Student: Which surface of the target does this nanobody cover? The target is a DUF3828 domain-containing protein from Rhodobacterales.

Target sequence: MKYSPIALSLFFWGSLGLGTANAQGVMFEYFATLSPRDTYSSEGVALNSVCAIVQQDRANVHRFGNPDGEEPDPFFTTSERRAMIQGKCDYDRTHHTVDRIRNRVIGFVFVRVYGSGGQVSRVEIQEAAG

Starting nanobody: QVQLVETGGGLVQPGGSLRLSCTASGFTDSVNFFTWYRQAPGKQRELVAVIRIKTGFRNYTDSVRGRFTISRDNTKNMVYLQMNSLKPEDTAVYYCNVVPDKSWGQGTQVTVSS

The two are predicted to dock like this:
């Protein structure tokens, strides 16, 4: 049997230091498909933050027919709950993520939602593509 | 600790089929998804398919939708990728993983001859 020691250039997502988070604070998690559709409001206004895009993605899933065929989550089913996303997103801001979504450079994110008692404290967003 | 071993790759003609297998050991309740990724030479690794362990909800990248099927054997720690209607563009090393990501395995080579 031949060994092929491939020096994989592993782009690790799991090394992000979540110094204030722990597993006990996770409410739920889901995979999302962020498409160019999610980068615009229903009136066609460009959305300029990852947090607004994630909120729009959940509106598209729960209210507007789930056109990207995404996994529904158990919580963001109403506009009031989706609004809890605002101002709470944690993502790597050095990656020009809005432009990359708009240009289809990325499509999948893993979203982990922290909080308790029906309140959201943090929305962690990690790109699935390496 | 989850350890992942990919098998089932090979050489196949365009239009052919392959079934990849992923054996996961050390599985824990903290693992929520199984994933398949692929990496062609000179390209970034890309997500191909995902399945939620507890519900079986599945999703795919657009280039494989309708041709590939991710599945899981509920009685085993096995995840599969059924690949039908293979195209030369599907040539890549295929890797399975979980979410949160663990150490990548060696992968399994899929080559679709043109």
């Amino acid at each position: 049997m031949k060994y092929s020691p491939i020096a994989l250039s592993l782009f690790f997502w799991g090394s992000l230091g979540l110094g204030t988070a722990n597993a006990q604070g996770v409410m739920f998690e889901y995979f999302a498909t962020l498409s160019p559709r999610d980068t615009y409001s229903s009136e066609g206004v460009a959305l300029n933050s990852v947090c607004a895009i994630v909120q729009q993605d959940r509106a598209n899933v729960h209210r507007f027919g789930n056109p990207d065929g995404e996994e529904p989550d158990p919580f963001f089913t109403t506009s009031e709950r989706r609004a809890m996303i605002q101002g709470k997103c944690d993502y790597d801001r050095t990656h020009h993520t809005v432009d990359r979504i708009r240009n289809r450079v990325i499509g999948f994110v893993f979203v982990r939602v922290y909080g308790s008692g029906g309140q959201v404290s943090r929305v962690e967003i990690q790109e699935a593509a390496g | 600790q989850v350890q992942l071993v990919e098998t089932g790759g090979g050489l196949v003609q365009p239009g052919g089929s392959l079934r990849l297998s992923c054996t996961a050991s050390g599985f824990t309740d903290s693992v929520n998804f199984f994933t398949w990724y692929r990496q062609a030479p000179g390209k970034q690794r890309e997500l191909v398919a995902v399945i939620r362990i507890k519900t079986g909800f599945r999703n795919y990248t657009d280039s494989v939708r309708g041709r590939f099927t991710i599945s899981r054997d509920n009685t085993k720690n096995m995840v599969y990728l059924q690949m039908n209607s293979l195209k030369p563009e599907d040539t890549a090393v295929y890797y399975c993983n979980v979410v949160p990501d663990k150490s990548w395995g060696q992968g399994t080579q899929v080559t679709v001859s043109s």

Tutor: It covers strands bearing the target's aromatic Tyr30, Phe31, Phe108 and Phe110, along with acidic Glu29 and, in a loop, Glu70 and Glu71. Numbering runs sequentially along each chain, without an antibody scheme. The structures and binding effects are all a model's predictions, presumably sensible but not measured.

Student: In CDR1, the binder's Asn32 touches and hydrogen-bonds to the target's Glu29. What does N32T do?

Tutor: It is predicted to strengthen binding, so this mutant becomes the parent sequence. Threonine keeps the hydrogen bond, while the binder's Phe33, Val50 and Asn59 gain contacts and its Val99 loses one. The compact side chain may let its neighbors settle better.

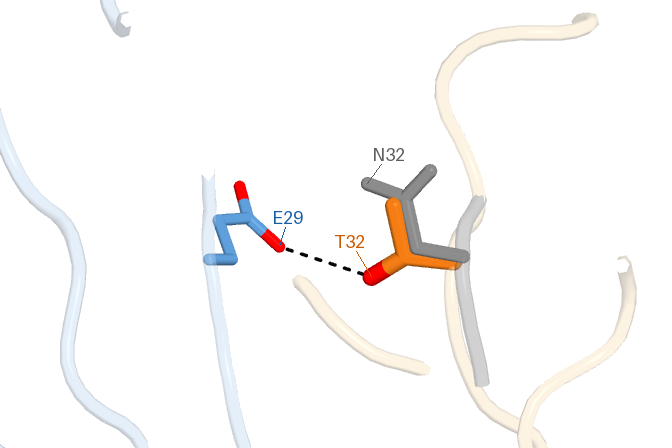
N32T beside the target's Glu29, with the old side chain gray, the new one orange and target residues blue. Each close-up shows one of several predicted models, with close polar atoms joined by dashes; the description keeps to bonds found in a majority of the models.

Student: The binder's Phe57, in CDR2, lies against the target's Glu70 and Glu71. What about F57W?

Tutor: Predicted affinity increases, and the replacement is carried forward. Tryptophan gives up Glu70, keeps Glu71 and reaches the target's Phe31. Its larger ring probably bridges the acidic loop and the aromatic patch.

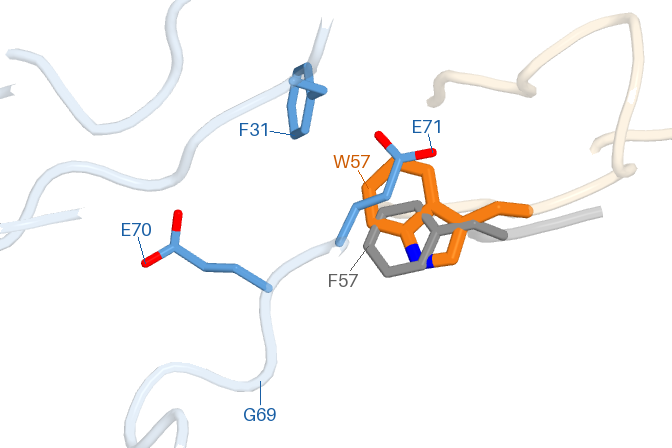
F57W with the target's Phe31, Glu70 and Glu71.

Student: Nearby, the binder's Asn59 touches the target's Phe31. How does N59D fare?

Tutor: It is predicted to destabilize the complex greatly. The binder shifts, and aspartate meets the target's Phe108 instead. A negative charge is probably costly beside these nonpolar rings.

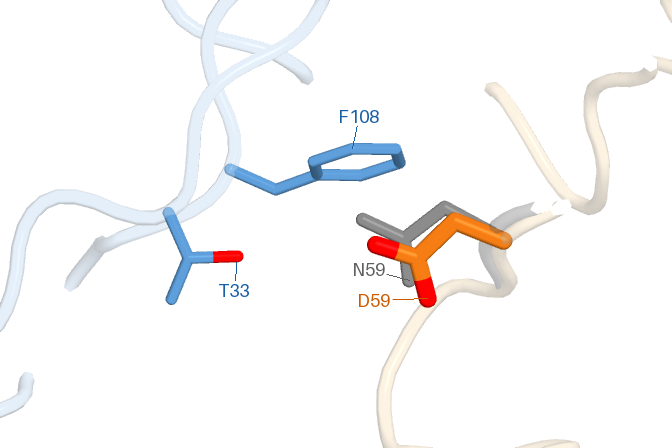
N59D with the target's Thr33 and Phe108, the old binder overlaid on the new pose.

Student: The binder's Thr35, in CDR1, now rests against the target's Phe110. What happens with T35V?

Tutor: Predicted binding is essentially unchanged, so the parent sequence stays. Valine has a similar shape and also touches Phe110, suggesting that the hydroxyl is dispensable.

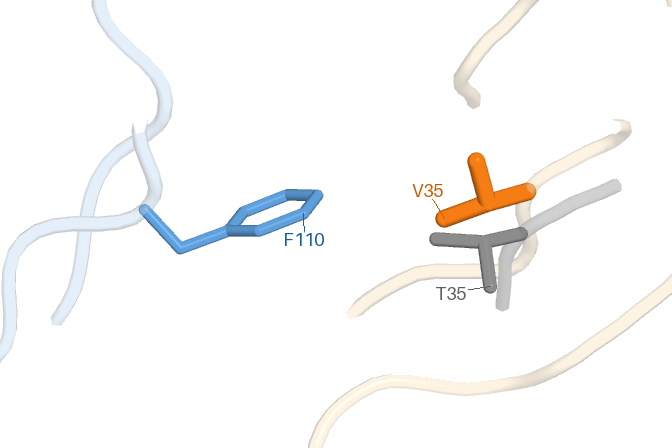
T35V beside the target's Phe110.

Student: And T35S, at that same contact?

Tutor: Predicted affinity decreases sharply. Serine makes no lasting contact, and the binder's Val50 also loses the target's Phe110. The methyl group that threonine and valine share seems needed to fill this space.

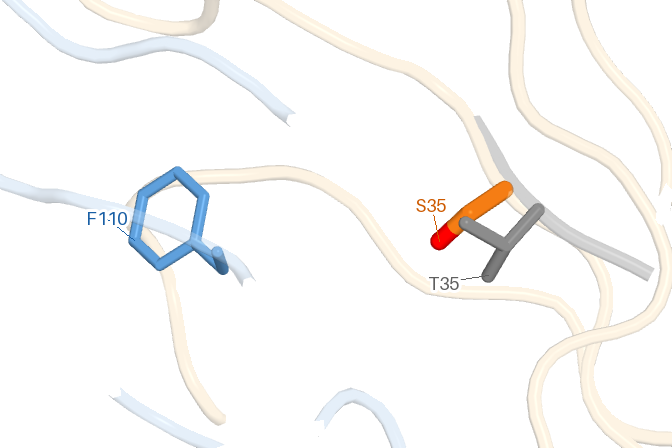
T35S beside the target's Phe110.

Student: That Val50, in CDR2, touches the target's Phe31 and Phe110. What does V50K do?

Tutor: It is predicted to weaken binding severely. No reliable binding arrangement emerges, so there are no new contacts to interpret. Presumably a long, charged side chain fits poorly against these rings.

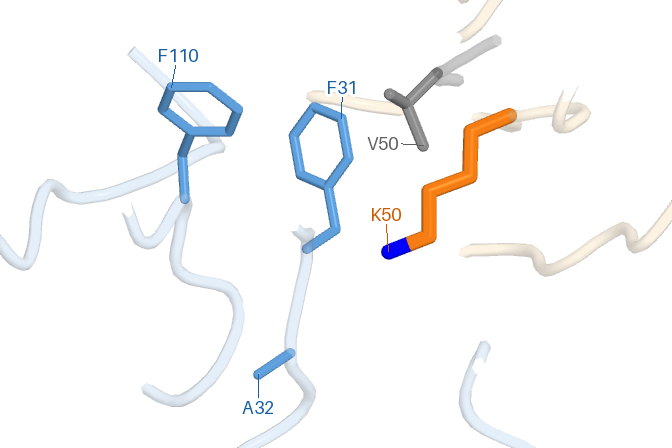
V50K with the target's Phe31, Ala32 and Phe110.

Student: The binder's Thr32 touches and hydrogen-bonds to the target's Glu29. How about T32Y?

Tutor: Predicted affinity holds about level, and threonine stays. Tyrosine touches Glu29 without the hydrogen bond, while the binder's Asp101 gains one to the target's Gln126. These changes may offset each other.

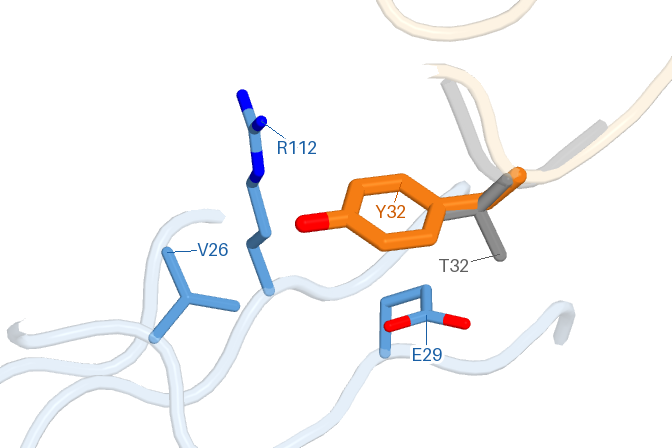
T32Y with the target's Val26, Glu29 and Arg112.

Student: In the parent sequence, that CDR3 Asp101 has no persistent target contact. Does D101E matter?

Tutor: Predicted binding is about the same, and the replacement is not kept. Glutamate finds no stable partner either, which probably explains it. The binder's Tyr37 gains a hydrogen bond to the backbone of the target's Ala128, without evident benefit.

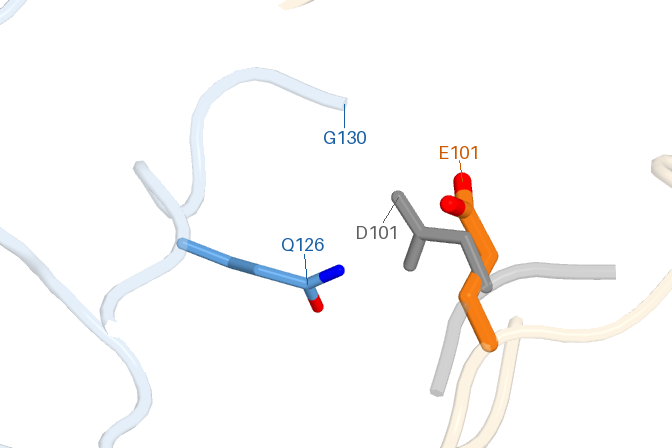
D101E with the target's Gln126 and Gly130.

Student: Also in CDR3, the binder's Val99 touches the target's Phe110. What about V99I?

Tutor: Predicted binding is reduced. Isoleucine still meets Phe110, but the binder's Val50 no longer does. The extra bulk may disturb the fit around that ring.

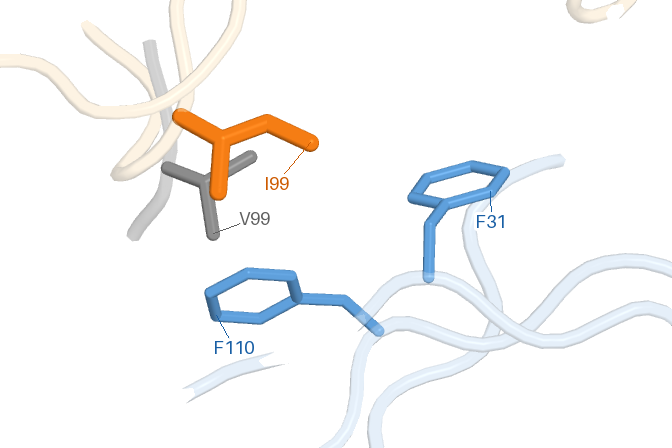
V99I with the target's Phe31 and Phe110.

Student: The binder's Arg52, in CDR2, forms a salt bridge with the target's Glu71 and a hydrogen bond to the backbone of its Glu29. What follows from R52D?

Tutor: A large decrease in predicted affinity. Both interactions disappear, and aspartate sits close to Glu71, where the like charges probably repel.

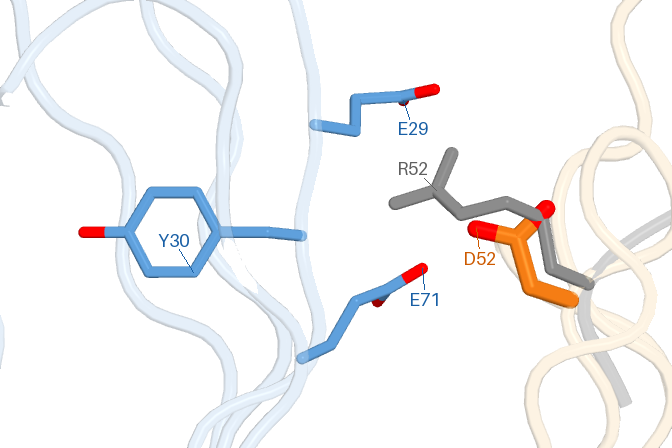
R52D with the target's Glu29, Tyr30 and Glu71.

Student: The binder's Trp57 spans the target's Phe31 and Glu71. How does W57L compare?

Tutor: This mutant is predicted to weaken binding greatly. The binder repositions, leucine touches only Phe31, and the binder's Arg52 loses its close packing with Glu71. Phenylalanine and tryptophan both reach the acidic loop, so a broad ring seems to matter.

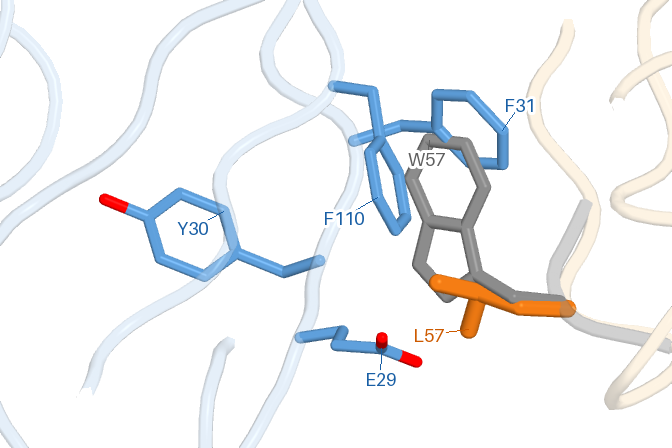
W57L with the target's Glu29, Tyr30, Phe31 and Phe110, the old binder overlaid on the new pose.

Student: Back at the binder's Thr32, hydrogen-bonded to the target's Glu29, what does T32R do?

Tutor: It is predicted to destabilize the complex substantially. Arginine does form a salt bridge with Glu29, but the binder moves, and its Phe33, Val50 and Asn59 lose contacts with the target's Tyr30, Phe110 and Phe31, respectively. The charge pair apparently cannot repay that loss.

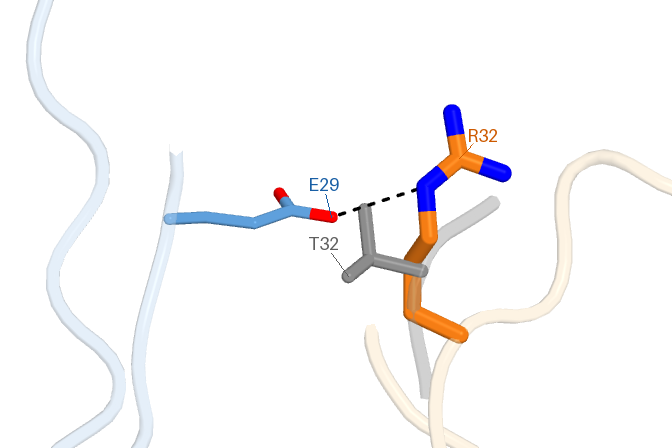
T32R beside the target's Glu29.

Student: And T32I, replacing the same hydrogen-bonding threonine?

Tutor: Predicted affinity decreases. Isoleucine touches the target's Glu29 and Phe110 but cannot donate the hydrogen bond. Tyrosine is tolerated without that bond, so the likelier cause is the packing lost by the binder's Leu47, Val50 and Asn59.

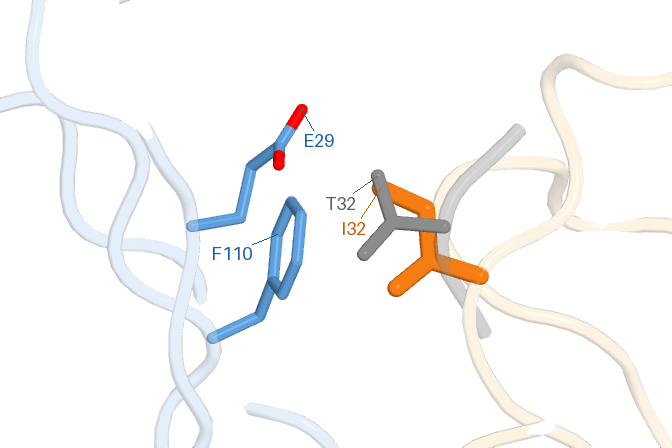
T32I with the target's Glu29 and Phe110.

Student: What if R52F replaces the binder's arginine, which holds the target's Glu71 and Glu29 backbone?

Tutor: Predicted binding is heavily reduced, and the binder has no dependable placement. Phenylalanine can supply neither the salt bridge nor the hydrogen bond. Together with aspartate, this suggests that arginine's own interactions matter, beyond simply avoiding repulsion.

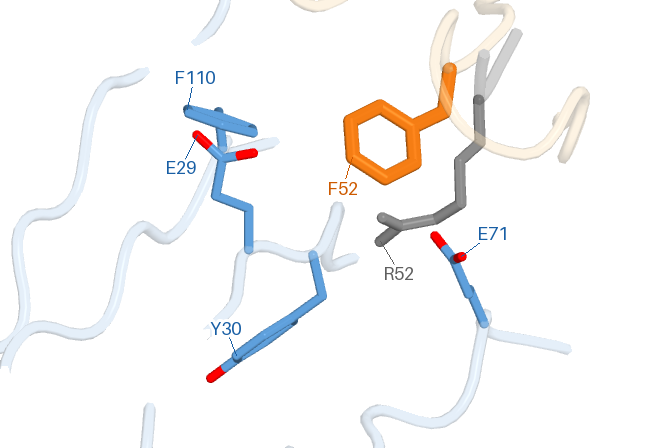
R52F with the target's Glu29, Tyr30, Glu71 and Phe110.

Student: In CDR3, the binder's Pro100 touches the target's Arg112. What about P100G?

Tutor: It is predicted to weaken binding. Glycine keeps no regular contact, and several contacts elsewhere rearrange. Losing the side chain's surface is a likely cause, perhaps along with a looser loop.

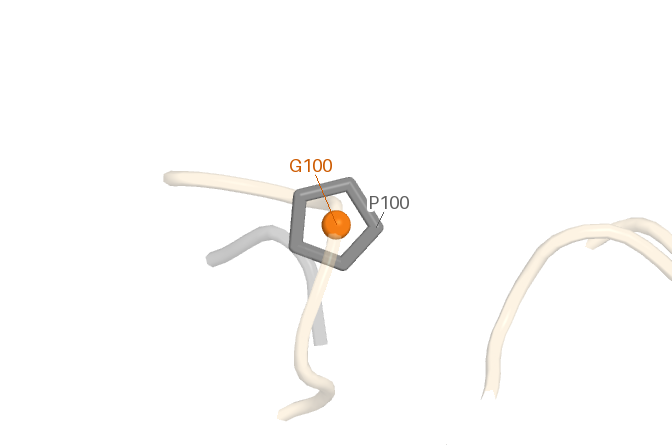
P100G, with the old binder overlaid on the new pose and no target residue near enough to draw.

Student: And P100Y, at that same contact with the target's Arg112?

Tutor: It is predicted to stabilize the complex and joins the parent sequence. Tyrosine keeps Arg112 and adds the target's Gln126, while the binder's Phe33 gains the target's Glu29. A flat ring suits these long polar side chains, so coverage probably matters more here than proline's rigidity.

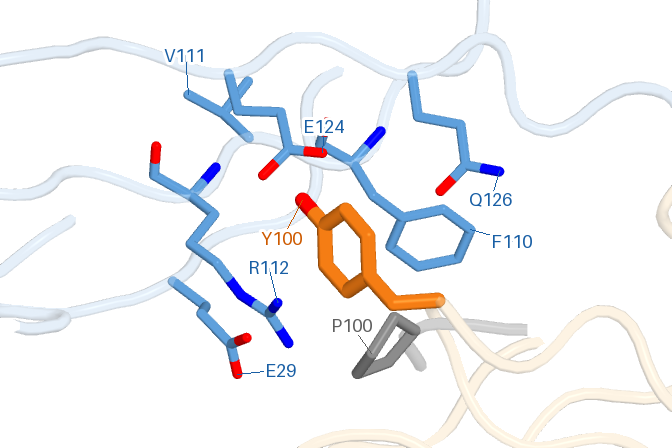
P100Y with target residues including Arg112, Glu124 and Gln126.

Student: That CDR1 Phe33 now touches the target's Glu29, Tyr30, Phe31 and Phe110. What does F33V do?

Tutor: Predicted affinity decreases steeply. Valine retains only Phe31, and the binder's Thr32, Thr35 and Leu47 lose contacts too. The ring probably fills a central space and supports its neighbors.

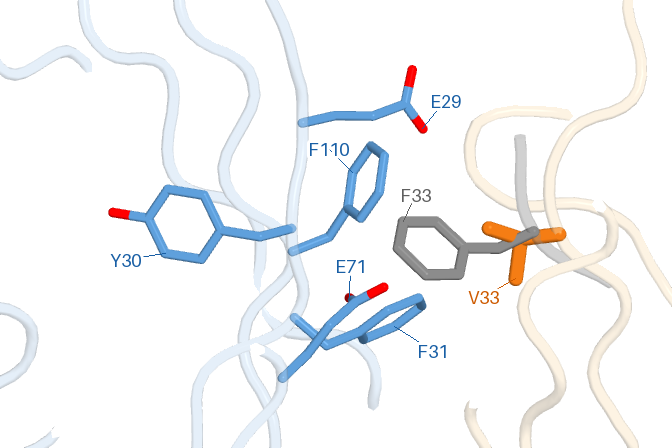
F33V with the target's Glu29, Tyr30, Phe31, Glu71 and Phe110.

Student: Which design comes out best overall?

Tutor: The mutant combining N32T, F57W and P100Y. Its predicted binding is greatly improved over the start, and its interface is modelled with confidence.

Final nanobody: QVQLVETGGGLVQPGGSLRLSCTASGFTDSVTFFTWYRQAPGKQRELVAVIRIKTGWRNYTDSVRGRFTISRDNTKNMVYLQMNSLKPEDTAVYYCNVVYDKSWGQGTQVTVSS

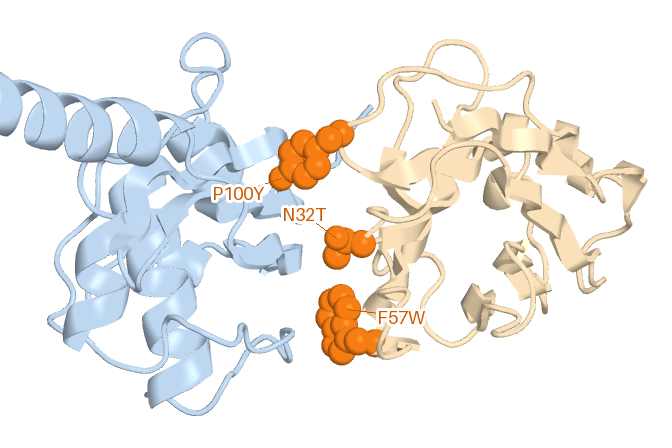
The final complex, with the target pale blue, the binder pale orange and the side chains changed from the start as orange spheres.

Student: So what does this target want from a binder?

Tutor: The predictions favor a snug, uncharged fit over the target's Phe31 and Phe110, from the binder's aromatic Phe33, valines at 50 and 99, and threonine or valine at 35. Framework Tyr37 and Leu47 extend that surface, though neither is varied here. The target's Glu71 favors arginine at binder position 52 and a broad ring at 57, preferably tryptophan. Threonine or tyrosine at 32 suits the target's Glu29, and tyrosine at 100 covers its Arg112 and Gln126.

The predictions disfavor lysine at 50, aspartate at 59, aspartate or phenylalanine at 52, and extra bulk at 99. They also argue against the smaller side chains tried at 33, 35, 57 and 100, and against arginine or isoleucine at 32, where a new contact comes with lost packing elsewhere.